Biochemist: The target is a DeoR/GlpR transcriptional regulator from Lactobacillales, possibly just one domain of it: MNIRQEKICELVKEKNFMSIMELSKQLHYSESTVRRDLTVLENLKMIKRISGGAIYCKRRTYRRSHRN

The starting minibinder has 93 residues: SIEEEEEELMDLARDIVISADRILERGGENFKDELLDAVDRLVKGRGKSARRIKRRVKRFIREAPGSPSDISVPLFDHIFKAAKEEIEELESQ

Folding the sequences together gives this model.
């Protein structure tokens, strides 16, 4: 993650939901940049993308094993 | 504990938004009825704070004008606002 992506993640975590438009306005990035960054953050499981924005992902539970 | 209840309310808000997003993306002719049913199902059997969130969210859904794409972001904002305000209410007690 780069510094821009960290700022996006911090805002989404703090607010629980941020629209692409609000992220763009608050952080001064283009909407296309925000969309690309949200894709990266979703792939890292940091946020979940929804229509028009992102929500904070539930924190990951640490486990010793993948199997149940 | 009060901290567990607050986490449960935020989890509820996330669950409602995820379900609502799917319904709105589908955009069926009866999307408002589907939204109202989903909120009822997700809140069923929960406490007073969850029921207050339900009432606020359902009122928004009934009153919101426009197409599914028009209401998605405003609805998601409203759901999280309702949950945050209920959490603040719990903390003030």
């Amino acid at each position: 993650m780069n510094i821009r992506q960290e700022k996006i993640c911090e805002l989404v975590k703090e607010k629980n939901f941020m629209s692409i438009m609000e992220l763009s306005k608050q952080l001064h990035y283009s909407e296309s940049t925000v969309r690309r960054d949200l894709t990266v953050l979703e792939n890292l499981k940091m946020i979940k993308r929804i229509s028009g924005g992102a929500i904070y992902c539930k924190r990951r539970t640490y486990r010793r094993s993948h199997r149940n | 504990s009060i901290e567990e209840e607050e986490e449960e309310l935020m989890d509820l808000a996330r669950d409602i938004v995820i379900s609502a997003d799917r319904i709105l993306e589908r955009g069926g002719e009866n999307f408002k009825d589907e939204l109202l049913d989903a909120v009822d199902r997700l809140v069923k059997g929960r406490g007073k704070s969850a029921r207050r969130i339900k009432r606020r969210v359902k009122r928004f859904i009934r009153e919101a004008p426009g197409s599914p794409s028009d209401i998605s972001v405003p609805l998601f904002d409203h759901i999280f606002k309702a949950a945050k305000e209920e959490i603040e209410e719990l903390e003030s007690q």

Where do they meet?

Structural biologist: Mostly on target loops, around K15 to S19 and K48 to K58. Binder helix 1 contributes M10, D11, R14, I18, D21 and E25, and helix 4 contributes V73, F76, D77, F80 and K84. All structures and binding effects here are computed predictions, with no experimental measurement behind them.

Biochemist: Each variant is compared with the baseline, the best design so far. What about V73->A in helix 4, where valine rests against target F17, S19 and G52?

Structural biologist: Predicted binding is weaker. Alanine keeps only F17, so it is probably too short to fill that space. Binder R14 also loses its hydrogen bond to target N16. Valine stays.

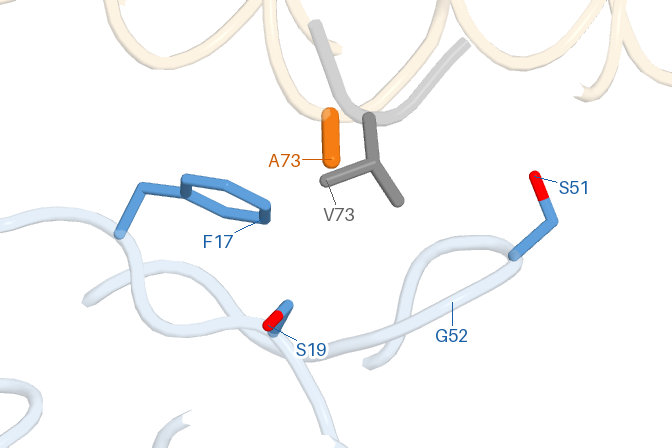
V73->A beside target F17, S19, S51 and G52, with the old side chain gray, the new one orange and target residues blue. Throughout, dashed lines are the polar contacts of just the one model drawn; the text follows the consensus of the predictions, so the two can differ.

Biochemist: S67->K changes a binder loop residue with no steady target contact.

Structural biologist: The modelled interaction is about the same. Lysine finds no partner either, and serine remains.

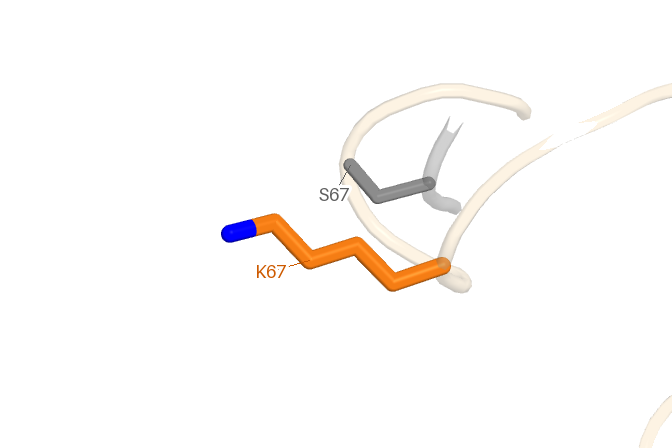
S67->K, with no target residue close enough to draw.

Biochemist: And D15->E in helix 1, where the aspartate has no lasting partner?

Structural biologist: Predicted binding hardly moves. Glutamate keeps the charge and, though longer, makes no steady contact. The baseline stands.

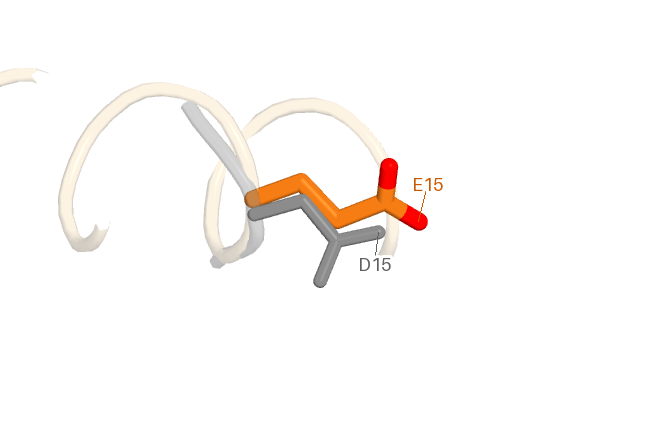
D15->E, with no target residue in drawing range.

Biochemist: Take R14->L, E25->R, L42->N and I71->V together. R14 hydrogen-bonds to target N16 and the Y56 backbone, E25 hydrogen-bonds to target S51, and the other two sit clear of the target.

Structural biologist: The combination is predicted to improve binding and becomes the baseline. L14 packs against target I55, R25 only grazes target R49, I50 and S51, and N42 and V71 stay out of contact. Trading arginine for leucine may suit a surface that is both hydrophobic and positively charged, but no mutation can be credited alone.

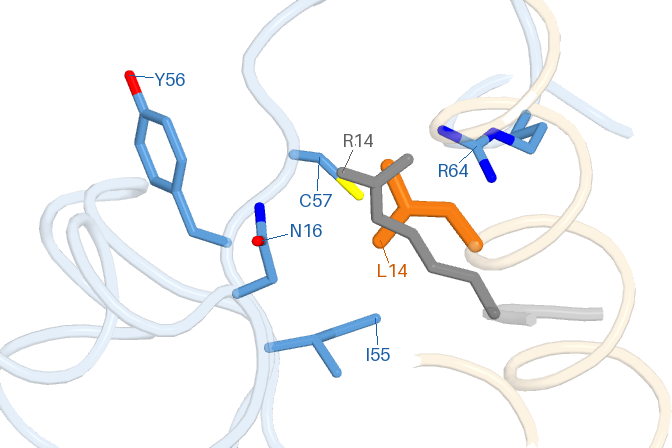
R14->L near target N16, I55, Y56, C57 and R64.

Biochemist: What does M10->S do? That helix 1 methionine lies against target N16.

Structural biologist: It is expected to hurt. Serine loses the contact, and binder K84 loses its hydrogen bond to the target K15 backbone. Methionine's reach probably helps seat this edge of the interface, so it is kept.

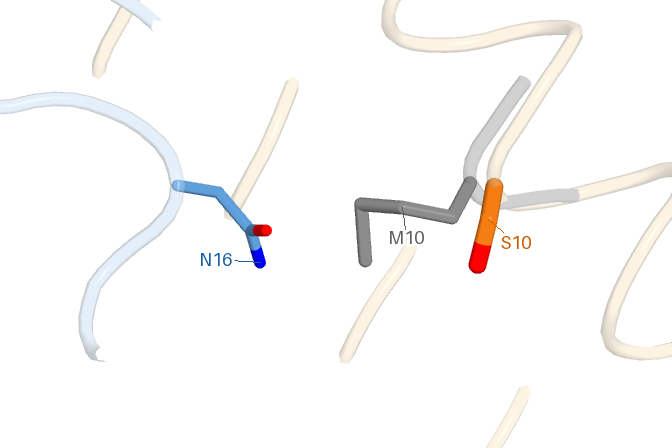
M10->S next to target N16.

Biochemist: Consider D11->A, D21->V, R25->M and D77->N. D21 packs against target I50 and hydrogen-bonds to both the side chain and backbone of S51. R25 brushes the same loop, D77 touches target F17, and D11 now has no steady contact.

Structural biologist: Predicted binding is far weaker, and the binder has no reliable placement from which to read contacts. Valine's side chain cannot hydrogen-bond, making D21 a suspect, though the other mutations may contribute. None is retained.

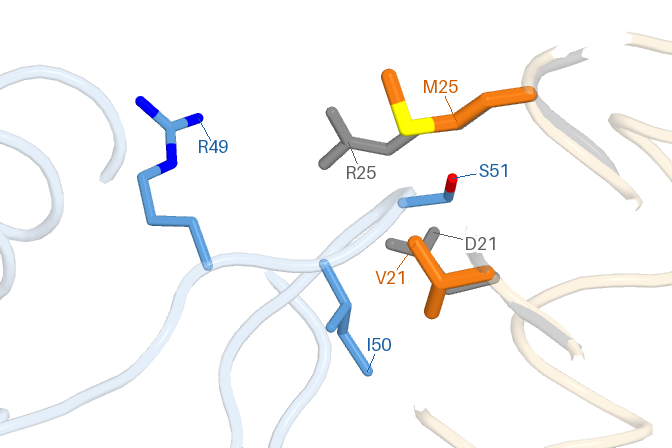
D21->V and R25->M laid onto the earlier design's pose, by target R49, I50 and S51.

Biochemist: R22->E reverses a helix 1 charge that has no steady target partner.

Structural biologist: It is predicted to be roughly neutral. The glutamate gains no contact, and binder I18 slips off target K48 without apparent cost. Arginine stays.

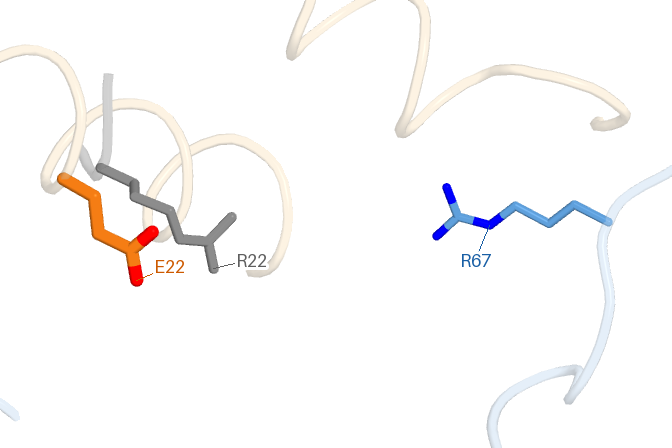
R22->E with target R67.

Biochemist: How about D11->E, L14->V, D15->N and D21->G, all in helix 1? L14 leans on target I55 and D21 holds I50 and S51, while D11 and D15 have no steady contacts.

Structural biologist: They are predicted to impair binding severely, leaving the arrangement of the complex uncertain. Glycine removes D21's hydrogen-bonding group, and both glycine and valine favor helices less than leucine does. These effects cannot be separated, and the baseline holds.

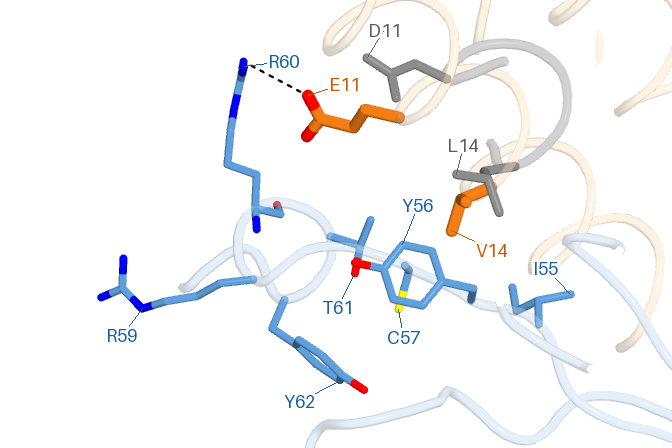
L14->V and D11->E near target I55, Y56, C57, R59 and R60.

Biochemist: F76->L alters a helix 4 residue whose ring contacts target F17, I50 and S51.

Structural biologist: The modelled interaction gets much weaker. Leucine touches only I50, and a new contact between binder V17 and target I55 does not compensate. Being hydrophobic seems insufficient here: the broad ring probably bridges the two target loops. Phenylalanine is kept.

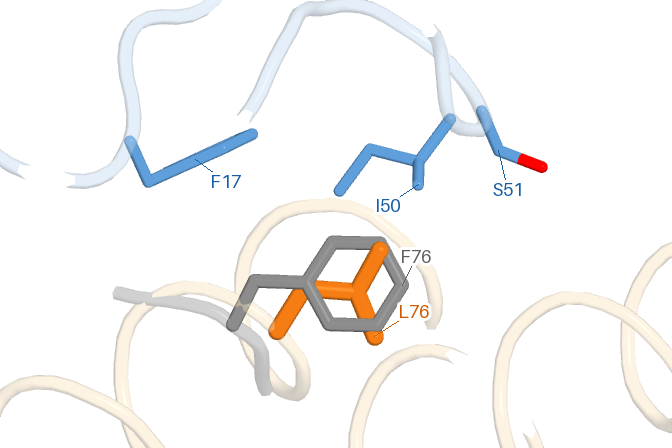
F76->L among target F17, I50 and S51.

Biochemist: And S72->A, where the helix 4 serine only skims target S51?

Structural biologist: Predicted binding is stronger, making this the new baseline. Alanine skims S51 just as lightly, so contacts don't explain the gain. Its preference for helices might steady the segment carrying V73 and F76.

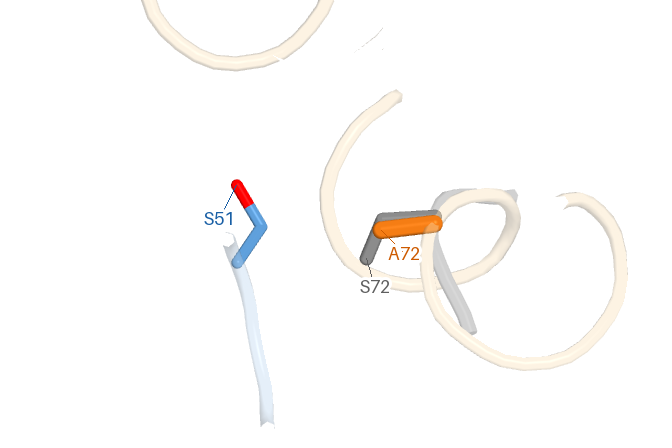
S72->A beside target S51.

Biochemist: E7->D shortens a helix 1 side chain with no steady hold on the target.

Structural biologist: No real change is predicted. Aspartate has the same charge and also lacks a partner, so E7 remains.

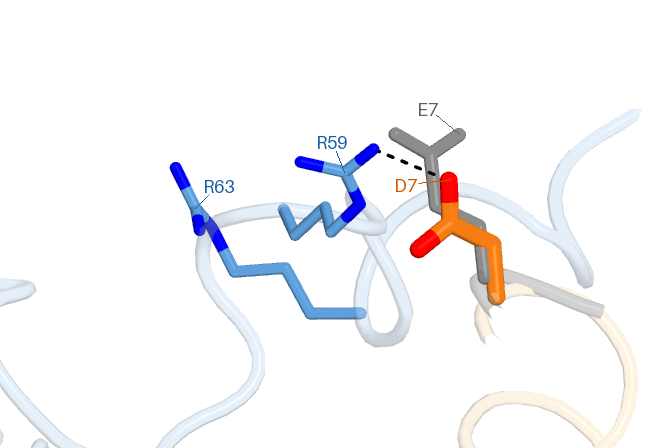
E7->D near target R59 and R63.

Biochemist: What about E63->K in binder helix 3, out of contact with the target?

Structural biologist: Predicted binding stays level. Lysine is out of contact too, which probably explains why the reversed charge matters so little. It is not adopted.

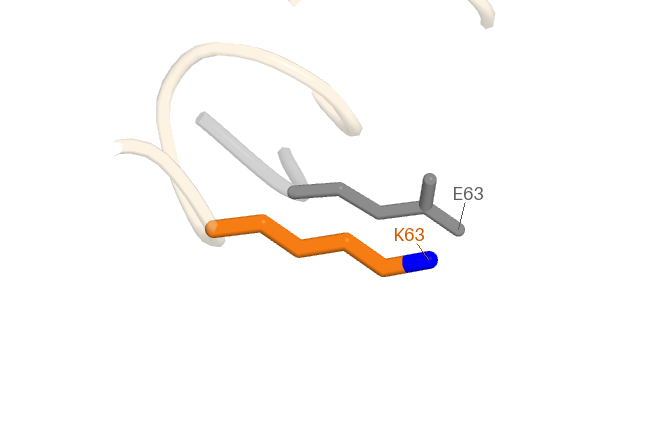
E63->K, with no target residue near enough to show.

Biochemist: Suppose we have I18->W, D21->M, R25->Q and F80->S. I18 touches target K48, D21 holds I50 and S51, R25 grazes that loop, and F80 packs against target N16, F17 and I55.

Structural biologist: This set is expected to hurt badly, and no dependable pose emerges. It removes D21's carboxylate and F80's ring while adding bulk at 18. Any of those could be responsible, and all the mutations are dropped.

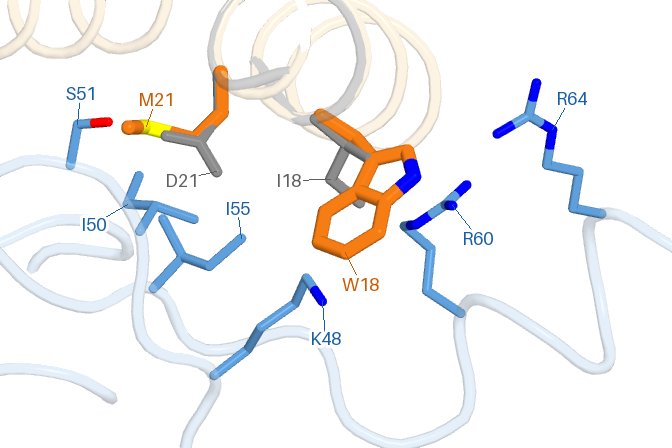
D21->M and I18->W laid onto the earlier design's pose, near target K48, I50, S51 and I55.

Biochemist: Another variant combines E7->G, D11->L, F76->M and F80->N. The acids have no steady contacts; both phenylalanines touch target F17, with F76 also on I50 and S51, and F80 on N16 and I55.

Structural biologist: Predicted binding is much weaker, and the binder shifts. M76 lies against target I50, S51 and G52, while N80 touches F17 and E22 and hydrogen-bonds to S19. L11 meets target R60 and G7 has no partner. Binder V73 loses F17 and S19, and M10 leaves N16. The rings may hold the binder in register in a way these new contacts cannot, though neither is tested alone here. The baseline stands.

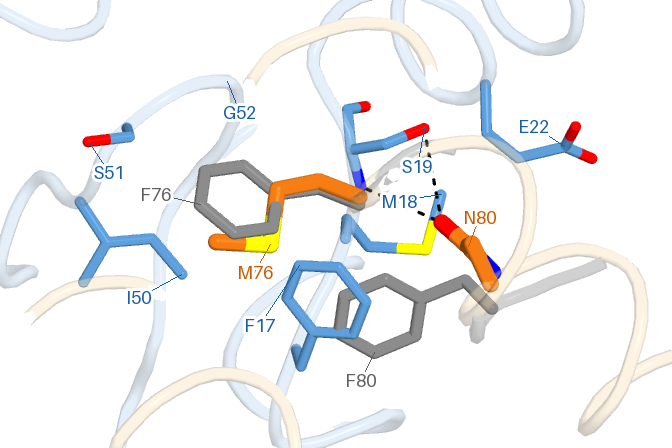
F80->N and F76->M near target F17, S19, E22, I50 and S51, with the old binder laid onto the new pose.

Biochemist: R46->K sits in a binder loop, without steady target contact.

Structural biologist: The modelled interaction is essentially unchanged. Lysine preserves the charge and picks up no contact, so arginine stays.

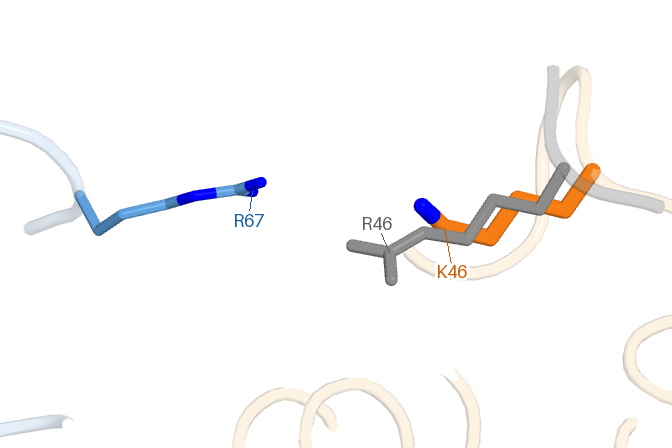
R46->K with target R67.

Biochemist: What happens with E7->P, V17->A, V73->A and F80->I? E7 has no steady partner, and V17 lightly touches target I50 and I55. V73 covers target F17, S19 and G52, and F80 covers N16, F17 and I55.

Structural biologist: Binding is predicted to be greatly impaired. A73 keeps only F17, I80 keeps only N16, and A17 and P7 have no steady contact. V73->A was already unfavorable alone; further lost packing and a proline in helix 1 plausibly add to the cost. Nothing carries forward.

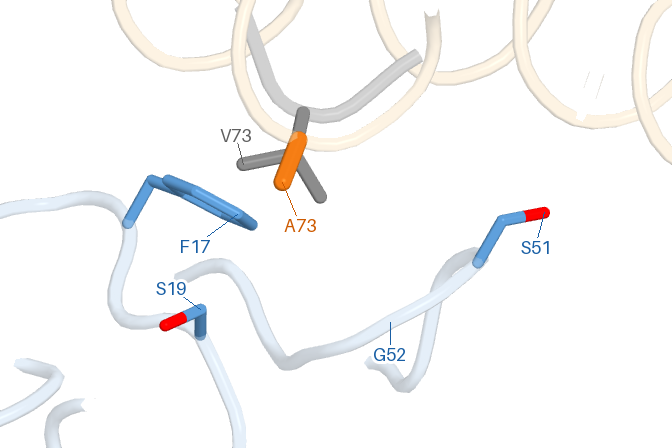
V73->A by target F17, S19, S51 and G52.

Biochemist: Now D11->L, D15->S, I18->R and D21->H. In this baseline D15 forms salt bridges with target R60, R64 and R67. I18 touches target K48, D21 holds I50 and S51, and D11 has no steady partner.

Structural biologist: The modelled interaction gets far weaker, with no trustworthy binding pose. Removing acids and adding arginine probably sits poorly against such a positive surface, and D21 is again replaced. The blame cannot be divided, and the baseline is unchanged.

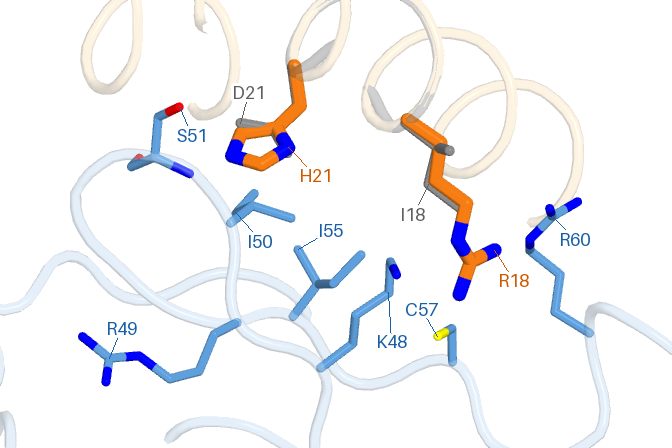
D21->H and I18->R laid onto the earlier design's pose, near target K48, R49, I50 and S51.

Biochemist: And D77->H alone? That helix 4 aspartate lies against target F17.

Structural biologist: This is expected to help, and it becomes the baseline. Histidine keeps the F17 contact and adds a hydrogen bond to target E22, while binder E7 now packs against target R63. The imidazole likely suits this spot because it offers a ring to F17 and a hydrogen-bond donor to an acid that aspartate would repel.

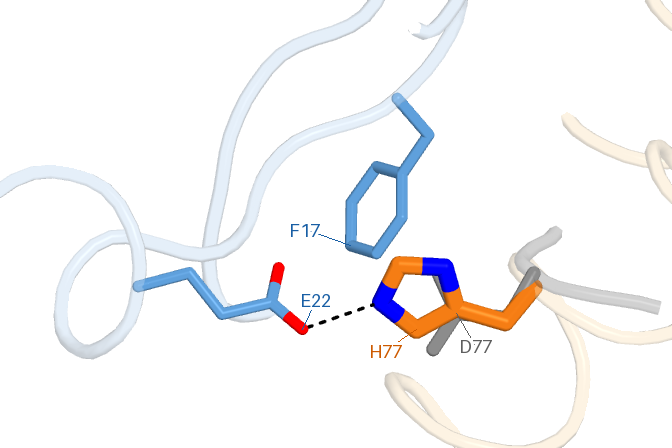
D77->H with target F17 and E22.

Biochemist: How do E7->N, D11->Q, R25->N and V73->Q fare? E7 touches target R63, and D11 now packs against R60 and forms a salt bridge with R63. R25 grazes target R49 and S51, and V73 sits on F17, S19 and G52.

Structural biologist: Predicted binding is far weaker. N7 merely brushes target R60 and R64, Q11 has no steady contact, and Q73 keeps only F17, although N25 hydrogen-bonds to S51. Binder D15 also loses its salt bridge to R60, and V17 comes off I55. Lost charge pairing and a poorer fit at 73 may both contribute. The variant is set aside.

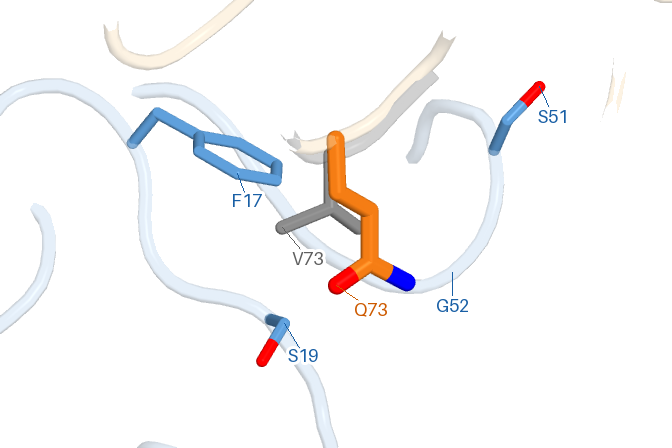
V73->Q near target F17, S19, S51 and G52.

Biochemist: Which design comes out best overall?

Structural biologist: The one carrying R14->L, E25->R, L42->N, I71->V, S72->A and D77->H. Its predicted binding is much stronger than the starting design's, and its interface is modelled with confidence. Its sequence is: SIEEEEEELMDLALDIVISADRILRRGGENFKDELLDAVDRNVKGRGKSARRIKRRVKRFIREAPGSPSDVAVPLFHHIFKAAKEEIEELESQ

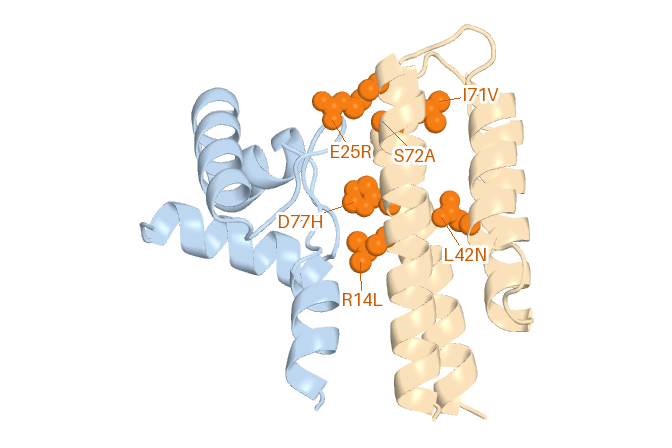
The whole final complex, with the target pale blue, the binder pale orange and side chains that differ from the start as orange spheres.

Biochemist: So what does this target want from a binder?

Structural biologist: The predictions favor close packing around target F17 and the I50 to G52 loop: an aromatic ring at binder position 76, valine at 73, and a histidine at 77 that also reaches target E22. They favor alanine at 72 and a long side chain such as methionine at 10, against target N16. Single mutations support each of these choices.

The evidence is less direct for F80 against target N16, F17 and I55, and for D21 hydrogen-bonding to target S51. Every variant replacing either is predicted to bind far more weakly, but each carries other mutations too. In the final model, binder E7, D11 and D15 face target R60 and R63, suggesting that acids suit this stretch. Hydrophobic L14, V17 and I18 rest on target R60, I55 and K48 respectively, and binder K84 hydrogen-bonds to target N16 and the K15 backbone.

The predictions argue against shrinking the packing residues at 10, 73 and 76, giving up D21 or F80, or stripping several acids from helix 1. The mutations tried at binder positions 22, 46, 63 and 67, which lack steady target contacts, make little predicted difference.